# A nanobody against a plasmid stabilization protein

The target was a plasmid stabilization protein from Alphaproteobacteria, possibly a single domain of it. The binder was a nanobody, numbered here sequentially rather than by an antibody scheme.

Target sequence: MTYTVIFSFEARMDLADLFDYLAEKAGEDFAQAYIRKIIDHCHRFDMFPRRGTLRDDIEPGLRLVGYRRRATIAFRVEEHTVTIARILYGGKSLGGPDDAEEDDDLL

Starting nanobody: EVQLVESGGGLVQPGGSLRLSCAASGRTFINYIYGWFRQAPGQEREFVALISQNGSYIDYSDSAKGRFTISRDNAKNTVYLQMNSLKPEDTGVYFCAARPRSGGSESYWGQGTQVTVSS

The site was mainly helical. It combined the target's hydrophobic F9, M13, A16, F19 and I35 with acidic D14, D17, D20 and E28 and basic R12. Nearby lay R86, on a strand, and K92, in a loop.

All structures and binding changes were computed by a model that assessed predicted interfaces, and none was measured. Each mutant was built on the baseline, the best design up to that point, and compared with it.

## S52V

The binder's S52, in CDR2, rested against target A16 and hydrogen-bonded to D20. Replacing it with valine was predicted to diminish binding sharply, and no reliable complex emerged. Valine has no hydroxyl to offer D20, and its branched side chain may also have crowded the helix.

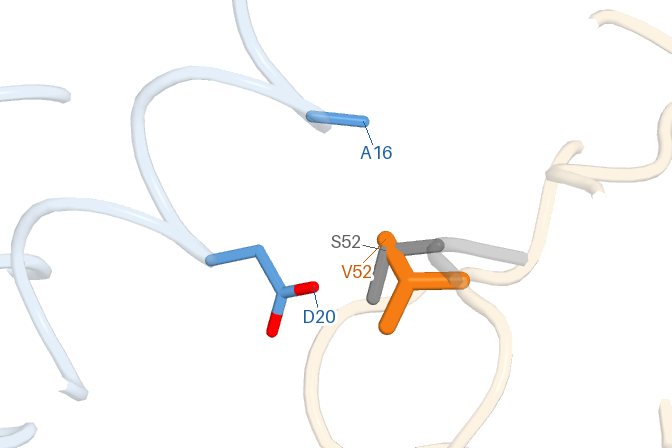
S52V beside target A16 and D20, with the old side chain gray, the new one orange and target residues blue. The close-ups each come from a single predicted structure, whose polar contacts are dashed; the text counts only contacts that most of the models share.

## S102F

In CDR3, S102 only grazed target D17 and K92. With phenylalanine there, predicted affinity stayed about level. F102 lay against D17 and made a backbone hydrogen bond to it, but these contacts brought no evident benefit, and serine remained.

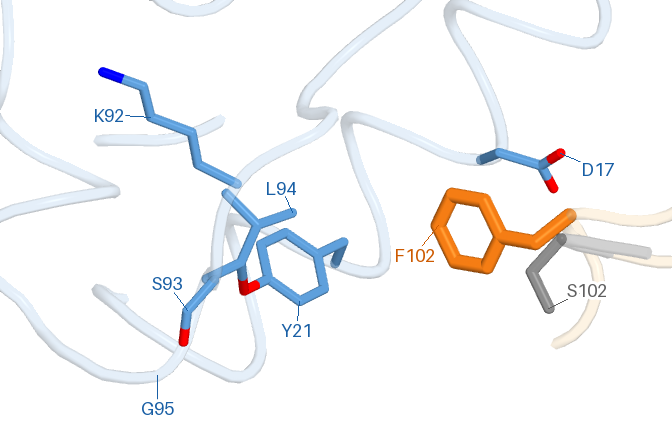
S102F with target D17, Y21, K92 and neighboring residues.

## L50E

L50, in CDR2, packed against target R12. The glutamate mutant came out far behind in the prediction and could not be placed with confidence. Glutamate might seem a natural partner for arginine, but the binder's D59 already formed a salt bridge with R12. The replacement probably exchanged useful nonpolar packing for a poorly solvated charge.

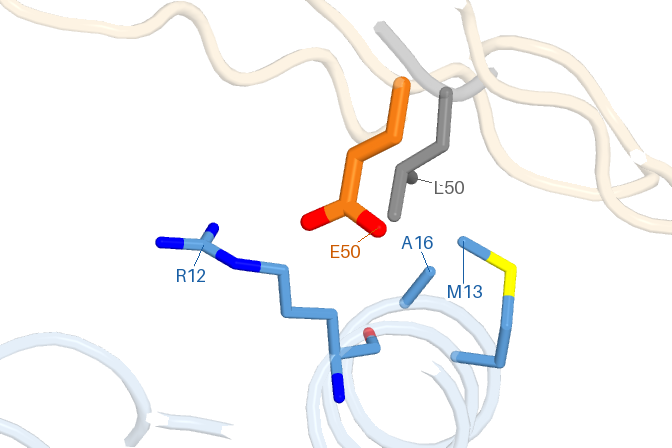
L50E near target R12, M13 and A16.

## S52R

Arginine next replaced S52, the neighbor of target A16 and D20. This mutant underperformed badly in silico, leaving no dependable pose. Although arginine could in principle pair with D20, the space beside the helix was probably too tight for it.

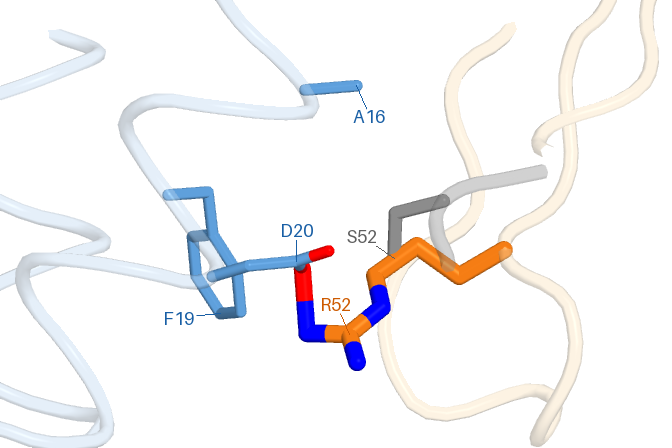
S52R with target A16, F19 and D20.

## Q53T and S56K

These replacements were made together in CDR2. Q53 had a backbone hydrogen bond to target D20, while S56 touched F19 and hydrogen-bonded to E28. Predicted affinity rose, and the double mutant became the baseline.

T53 kept the backbone bond, K56 packed against E28 and formed a salt bridge with it, and the binder's N54 gained a further hydrogen bond to D20. Charge pairing and a better-seated loop were both plausible causes, but neither replacement was tested alone.

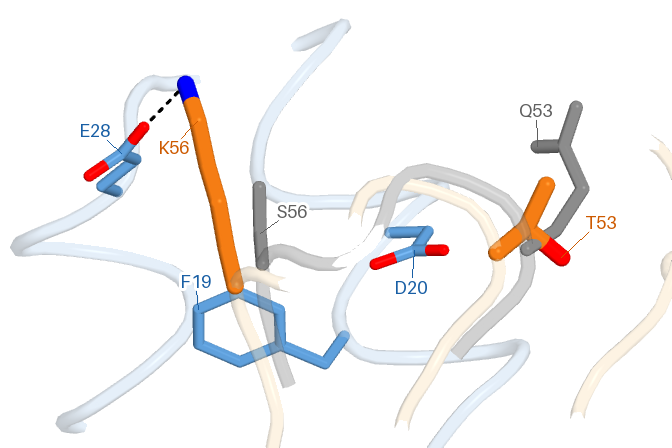
S56K and Q53T with target F19, D20 and E28.

## S52H

In the new baseline, S52 still hydrogen-bonded to target D20. Histidine in its place sent predicted affinity steeply down, with no trustworthy binding mode. Histidine can donate a hydrogen bond, so its result, taken with those of valine and arginine, suggested that the position needed serine's small size as well as its polarity.

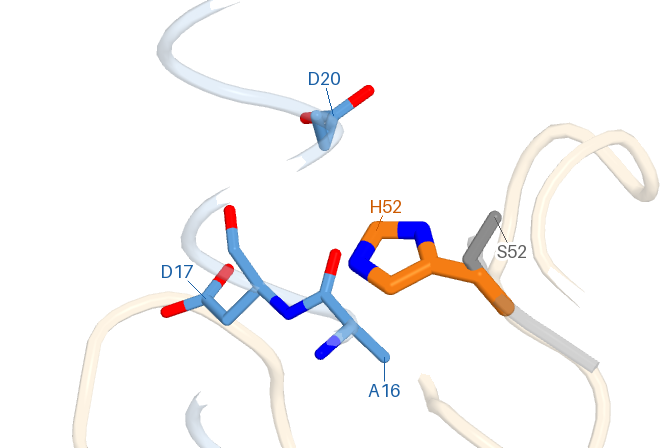
S52H beside target A16, D17 and D20.

## P100Y

The CDR3 residue P100 made only glancing contact with target D17. Tyrosine here was predicted to boost binding and was carried forward. Y100 had no consistent contact with the target, but the binder's G103 gained a backbone hydrogen bond to D17. The benefit was probably indirect: removing proline's backbone constraint may have let the loop settle against the helix.

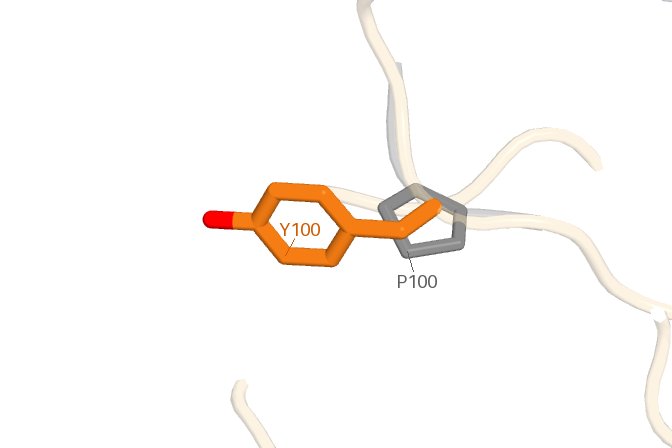
P100Y, with no target residue close enough to be drawn.

## S102F with Y100 present

S102 now made a backbone hydrogen bond to target D17, and phenylalanine was tried again. The mutant performed much like the baseline in silico and was set aside. F102 retained the bond and added packing on D17. A main-chain bond can survive a change of side chain, which probably explained the tolerance.

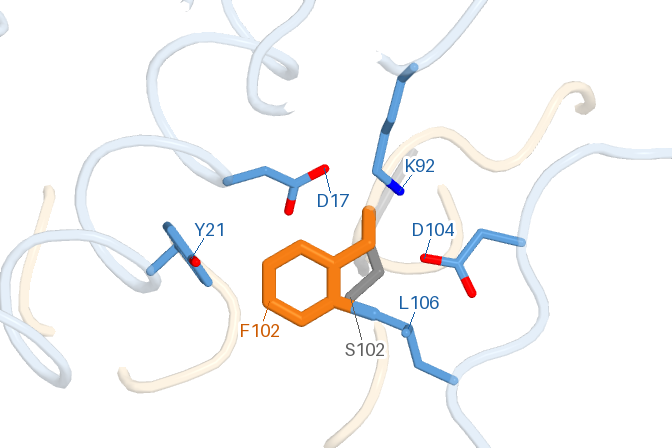
S102F on the Y100 baseline, with target D17, Y21, K92, D104 and L106.

## G103S

Serine replaced G103, whose backbone hydrogen-bonded to target D17. Predicted binding hardly moved, and glycine stayed. S103 lost the bond and merely brushed D17 and R86, suggesting that this bond was dispensable and perhaps not the whole explanation for the P100Y result.

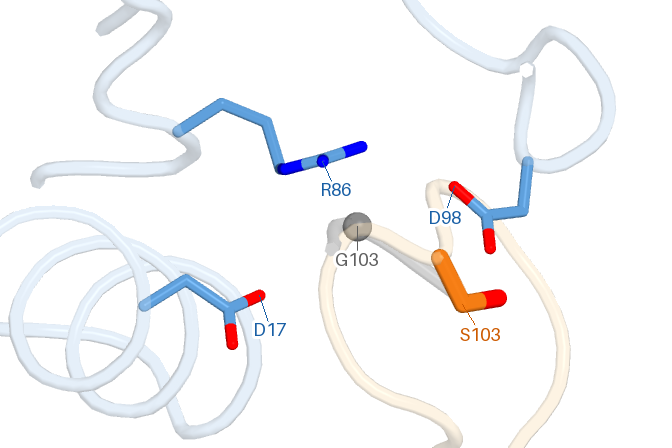
G103S near target D17, R86 and D98.

## S105W

Further along CDR3, S105 had no persistent contact with the target. The tryptophan mutant came out behind in the prediction, even though W105 packed against target R86. Aromatic rings often pair well with arginine, and the contacts did not explain the loss. Accommodating so large a ring may have strained the loop.

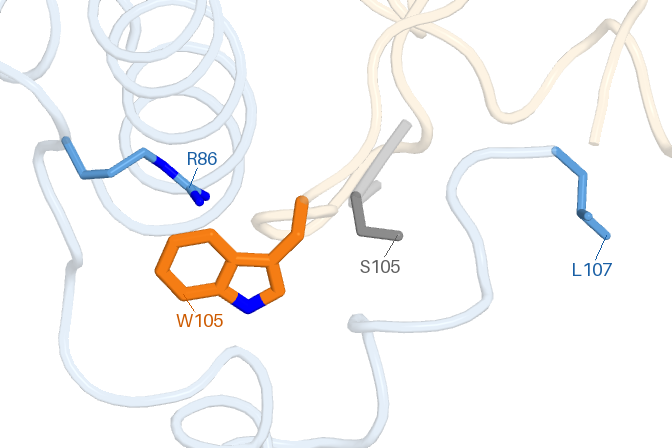
S105W with target R86 and L107.

## R101N

R101, in CDR3, scarcely reached target D17. Exchanging it for asparagine left predicted affinity essentially unchanged, so arginine was retained. N101 made the same marginal contact. A positive charge that was near the acidic patch without engaging it apparently contributed little.

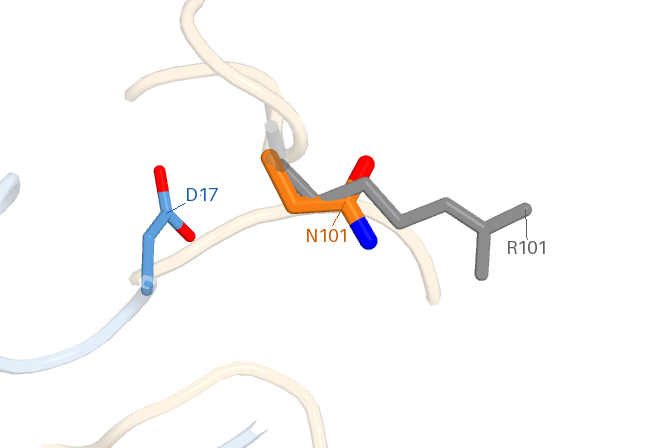
R101N near target D17.

## R99G

R99, also in CDR3, packed on target M13 and formed salt bridges with D14 and D17, although it lay close to the like-charged R86. With glycine in its place, predicted affinity fell.

G99 barely reached M13, the salt bridges were gone, and the binder's T53 and N54 lost their hydrogen bonds to D20. R99 therefore seemed to help position the whole nanobody, a role that outweighed any repulsion from R86.

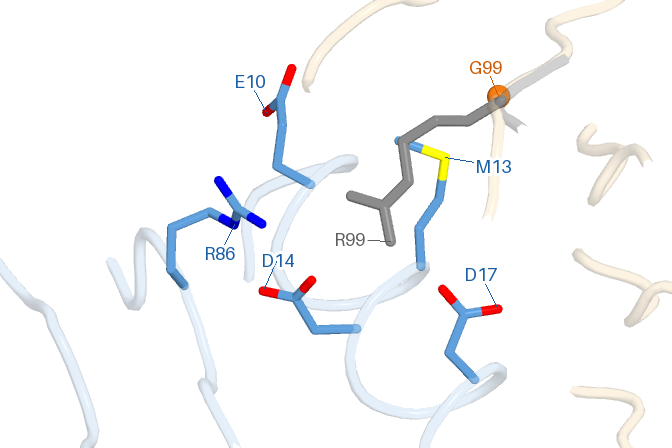
R99G with target E10, M13, D14, D17 and R86.

## S105E

Glutamate was next placed at S105, which had no steady partner on the target. The mutant drew roughly level with the baseline in the prediction and was not adopted. E105 likewise stayed clear of the target. The position apparently tolerated a flexible polar side chain better than tryptophan's bulk.

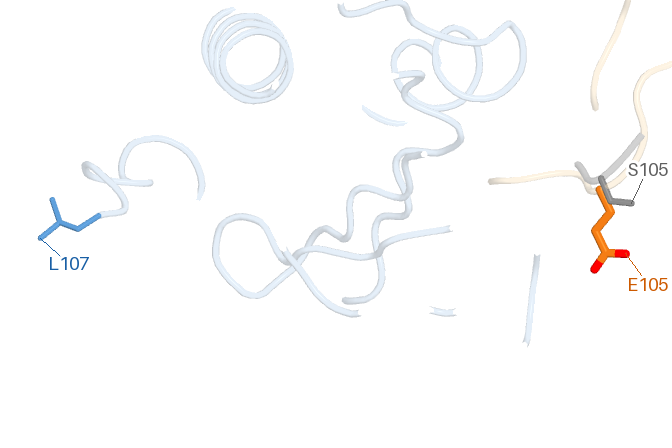
S105E near target L107.

## I33K and Y57R

I33, in CDR1, packed on target M13 and A16, while Y57, in CDR2, covered A16, F19 and I35. Replacing them with lysine and arginine, respectively, was predicted to diminish binding severely, and no convincing complex was found. Both replacements put charge against a hydrophobic surface, which was probably costly despite the acids nearby. Their separate effects could not be distinguished.

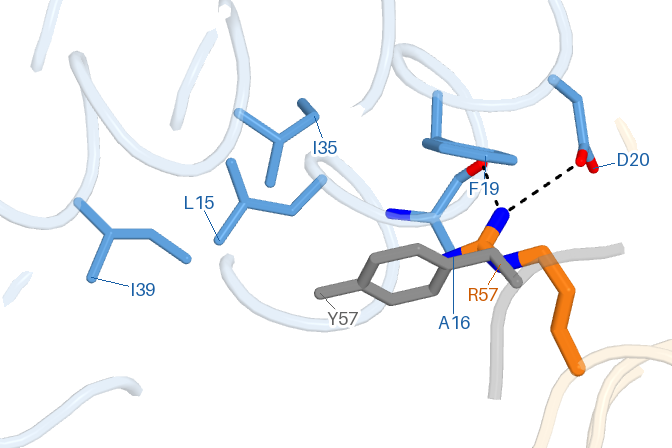
Y57R in the double mutant, with target L15, A16, F19, D20, I35 and I39.

## I33F

Phenylalanine alone then replaced I33, against target M13 and A16. The mutant underperformed by a wide margin in silico. F33 kept both contacts and added D17, but the binder's T53 and N54 lost their hydrogen bonds to D20. The larger ring may have propped CDR2 away from the helix, so being hydrophobic was seemingly not enough without the right shape.

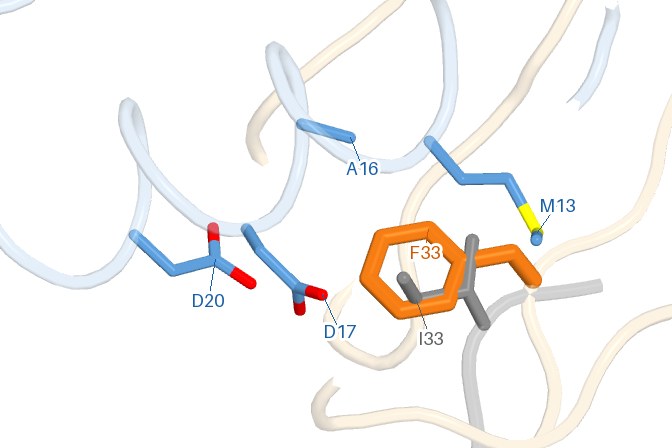
I33F with target M13, A16, D17 and D20.

## K56R

The binder's K56 packed against target E28 and formed a salt bridge with it. Arginine made no appreciable difference to predicted affinity, and lysine was kept. R56 preserved the salt bridge while packing on F19 instead, suggesting that either long, basic side chain could serve.

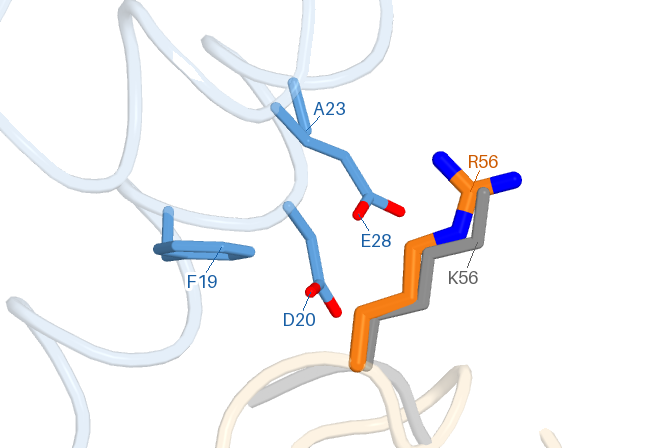
K56R with target F19, D20, A23 and E28.

## N54S

In CDR2, N54 packed on target D20 and hydrogen-bonded to it through both backbone and side chain. The serine mutant outperformed the baseline in silico and took its place. S54 kept both kinds of bond and gave up the packing. The contacts alone did not account for the gain, though a short hydroxyl side chain may have met the carboxylate with less crowding.

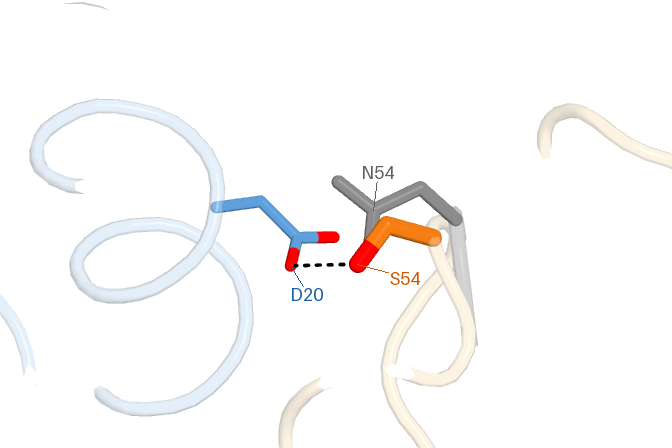
N54S beside target D20.

## G104L

G104, in CDR3, made no lasting contact with the target. Predicted binding was about the same with leucine, which was not carried forward. L104 only skimmed target R86, and the binder's I33 lost its packing on A16. The added hydrophobic side chain apparently found little to bury itself against.

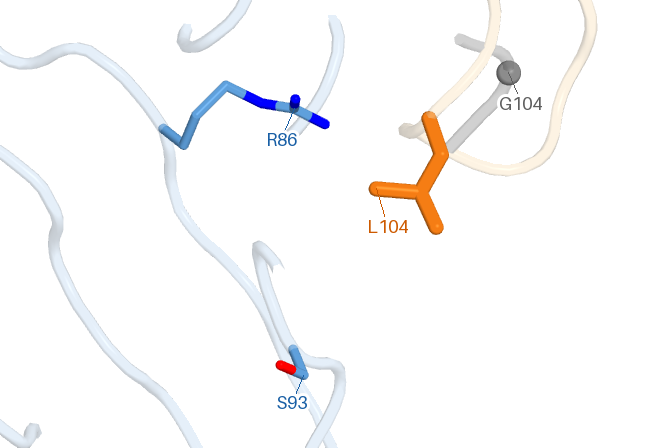
G104L near target R86 and S93, with the old binder laid onto the new pose.

## S102F and S107P

These replacements were combined in CDR3, where S102 had a backbone hydrogen bond to target D17 and S107 lightly touched F9 and M13. The pair came out neither ahead nor behind in the prediction, and the baseline stood.

F102 kept the bond and packed on D17 and K92, while P107 packed on F9. Elsewhere, the binder's F47 gained contact with target F9 as W109 lost it, I33 shifted from A16 toward D17, and G103 lost its bond to D17. The interface seemed to have traded contacts without net benefit.

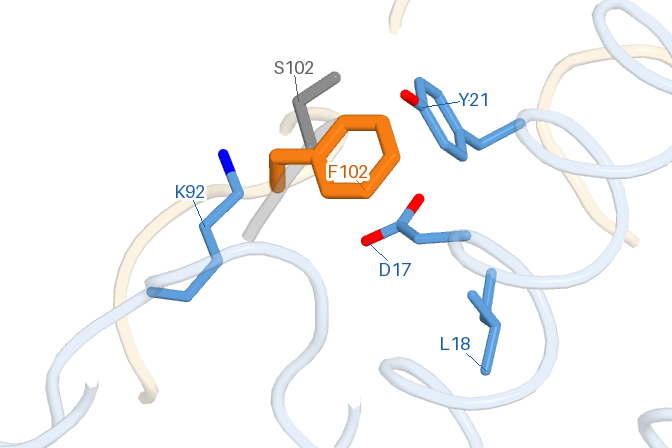
S102F in the double mutant, with target D17, L18, Y21 and K92.

## The resulting nanobody

The best design carried Q53T, N54S, S56K and P100Y. It came out far ahead of the starting nanobody in the prediction, with a confidently modelled interface.

Final sequence: EVQLVESGGGLVQPGGSLRLSCAASGRTFINYIYGWFRQAPGQEREFVALISTSGKYIDYSDSAKGRFTISRDNAKNTVYLQMNSLKPEDTGVYFCAARYRSGGSESYWGQGTQVTVSS

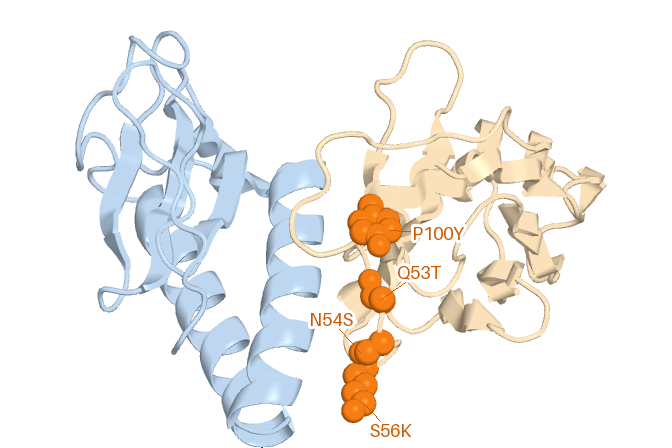
The final complex, with the target pale blue, the binder pale orange and the side chains that differ from the start as orange spheres.

## What this target wants from a binder

The predictions favored a binder that gripped the target's acids with well-placed polar groups. Target D20 was best served by small hydroxyl side chains at binder positions 52 and 54, supported by backbone bonds from 53 and 54. Arginine at 99 bridged target D14 and D17, and either lysine or arginine at 56 paired with E28.

Between these anchors, the predictions favored closely fitted nonpolar packing: binder I33 on target M13 and A16, L50 on R12 and M13, and Y57 on A16, F19 and I35. The binder's F37, A97 and W109 covered target F9, and its F47 and D59 engaged R12, although none of these was varied. In CDR3, tyrosine was preferred to proline at 100, while most replacements from 101 to 107 changed little.

The changes to avoid, according to the predictions, were larger side chains at 52, phenylalanine at 33, glutamate at 50, positive charges at 33 and 57 together, glycine at 99 and tryptophan at 105. Extra contacts at the rim brought no predicted gain, and a side chain's fit appeared to matter more than how much of the target it touched.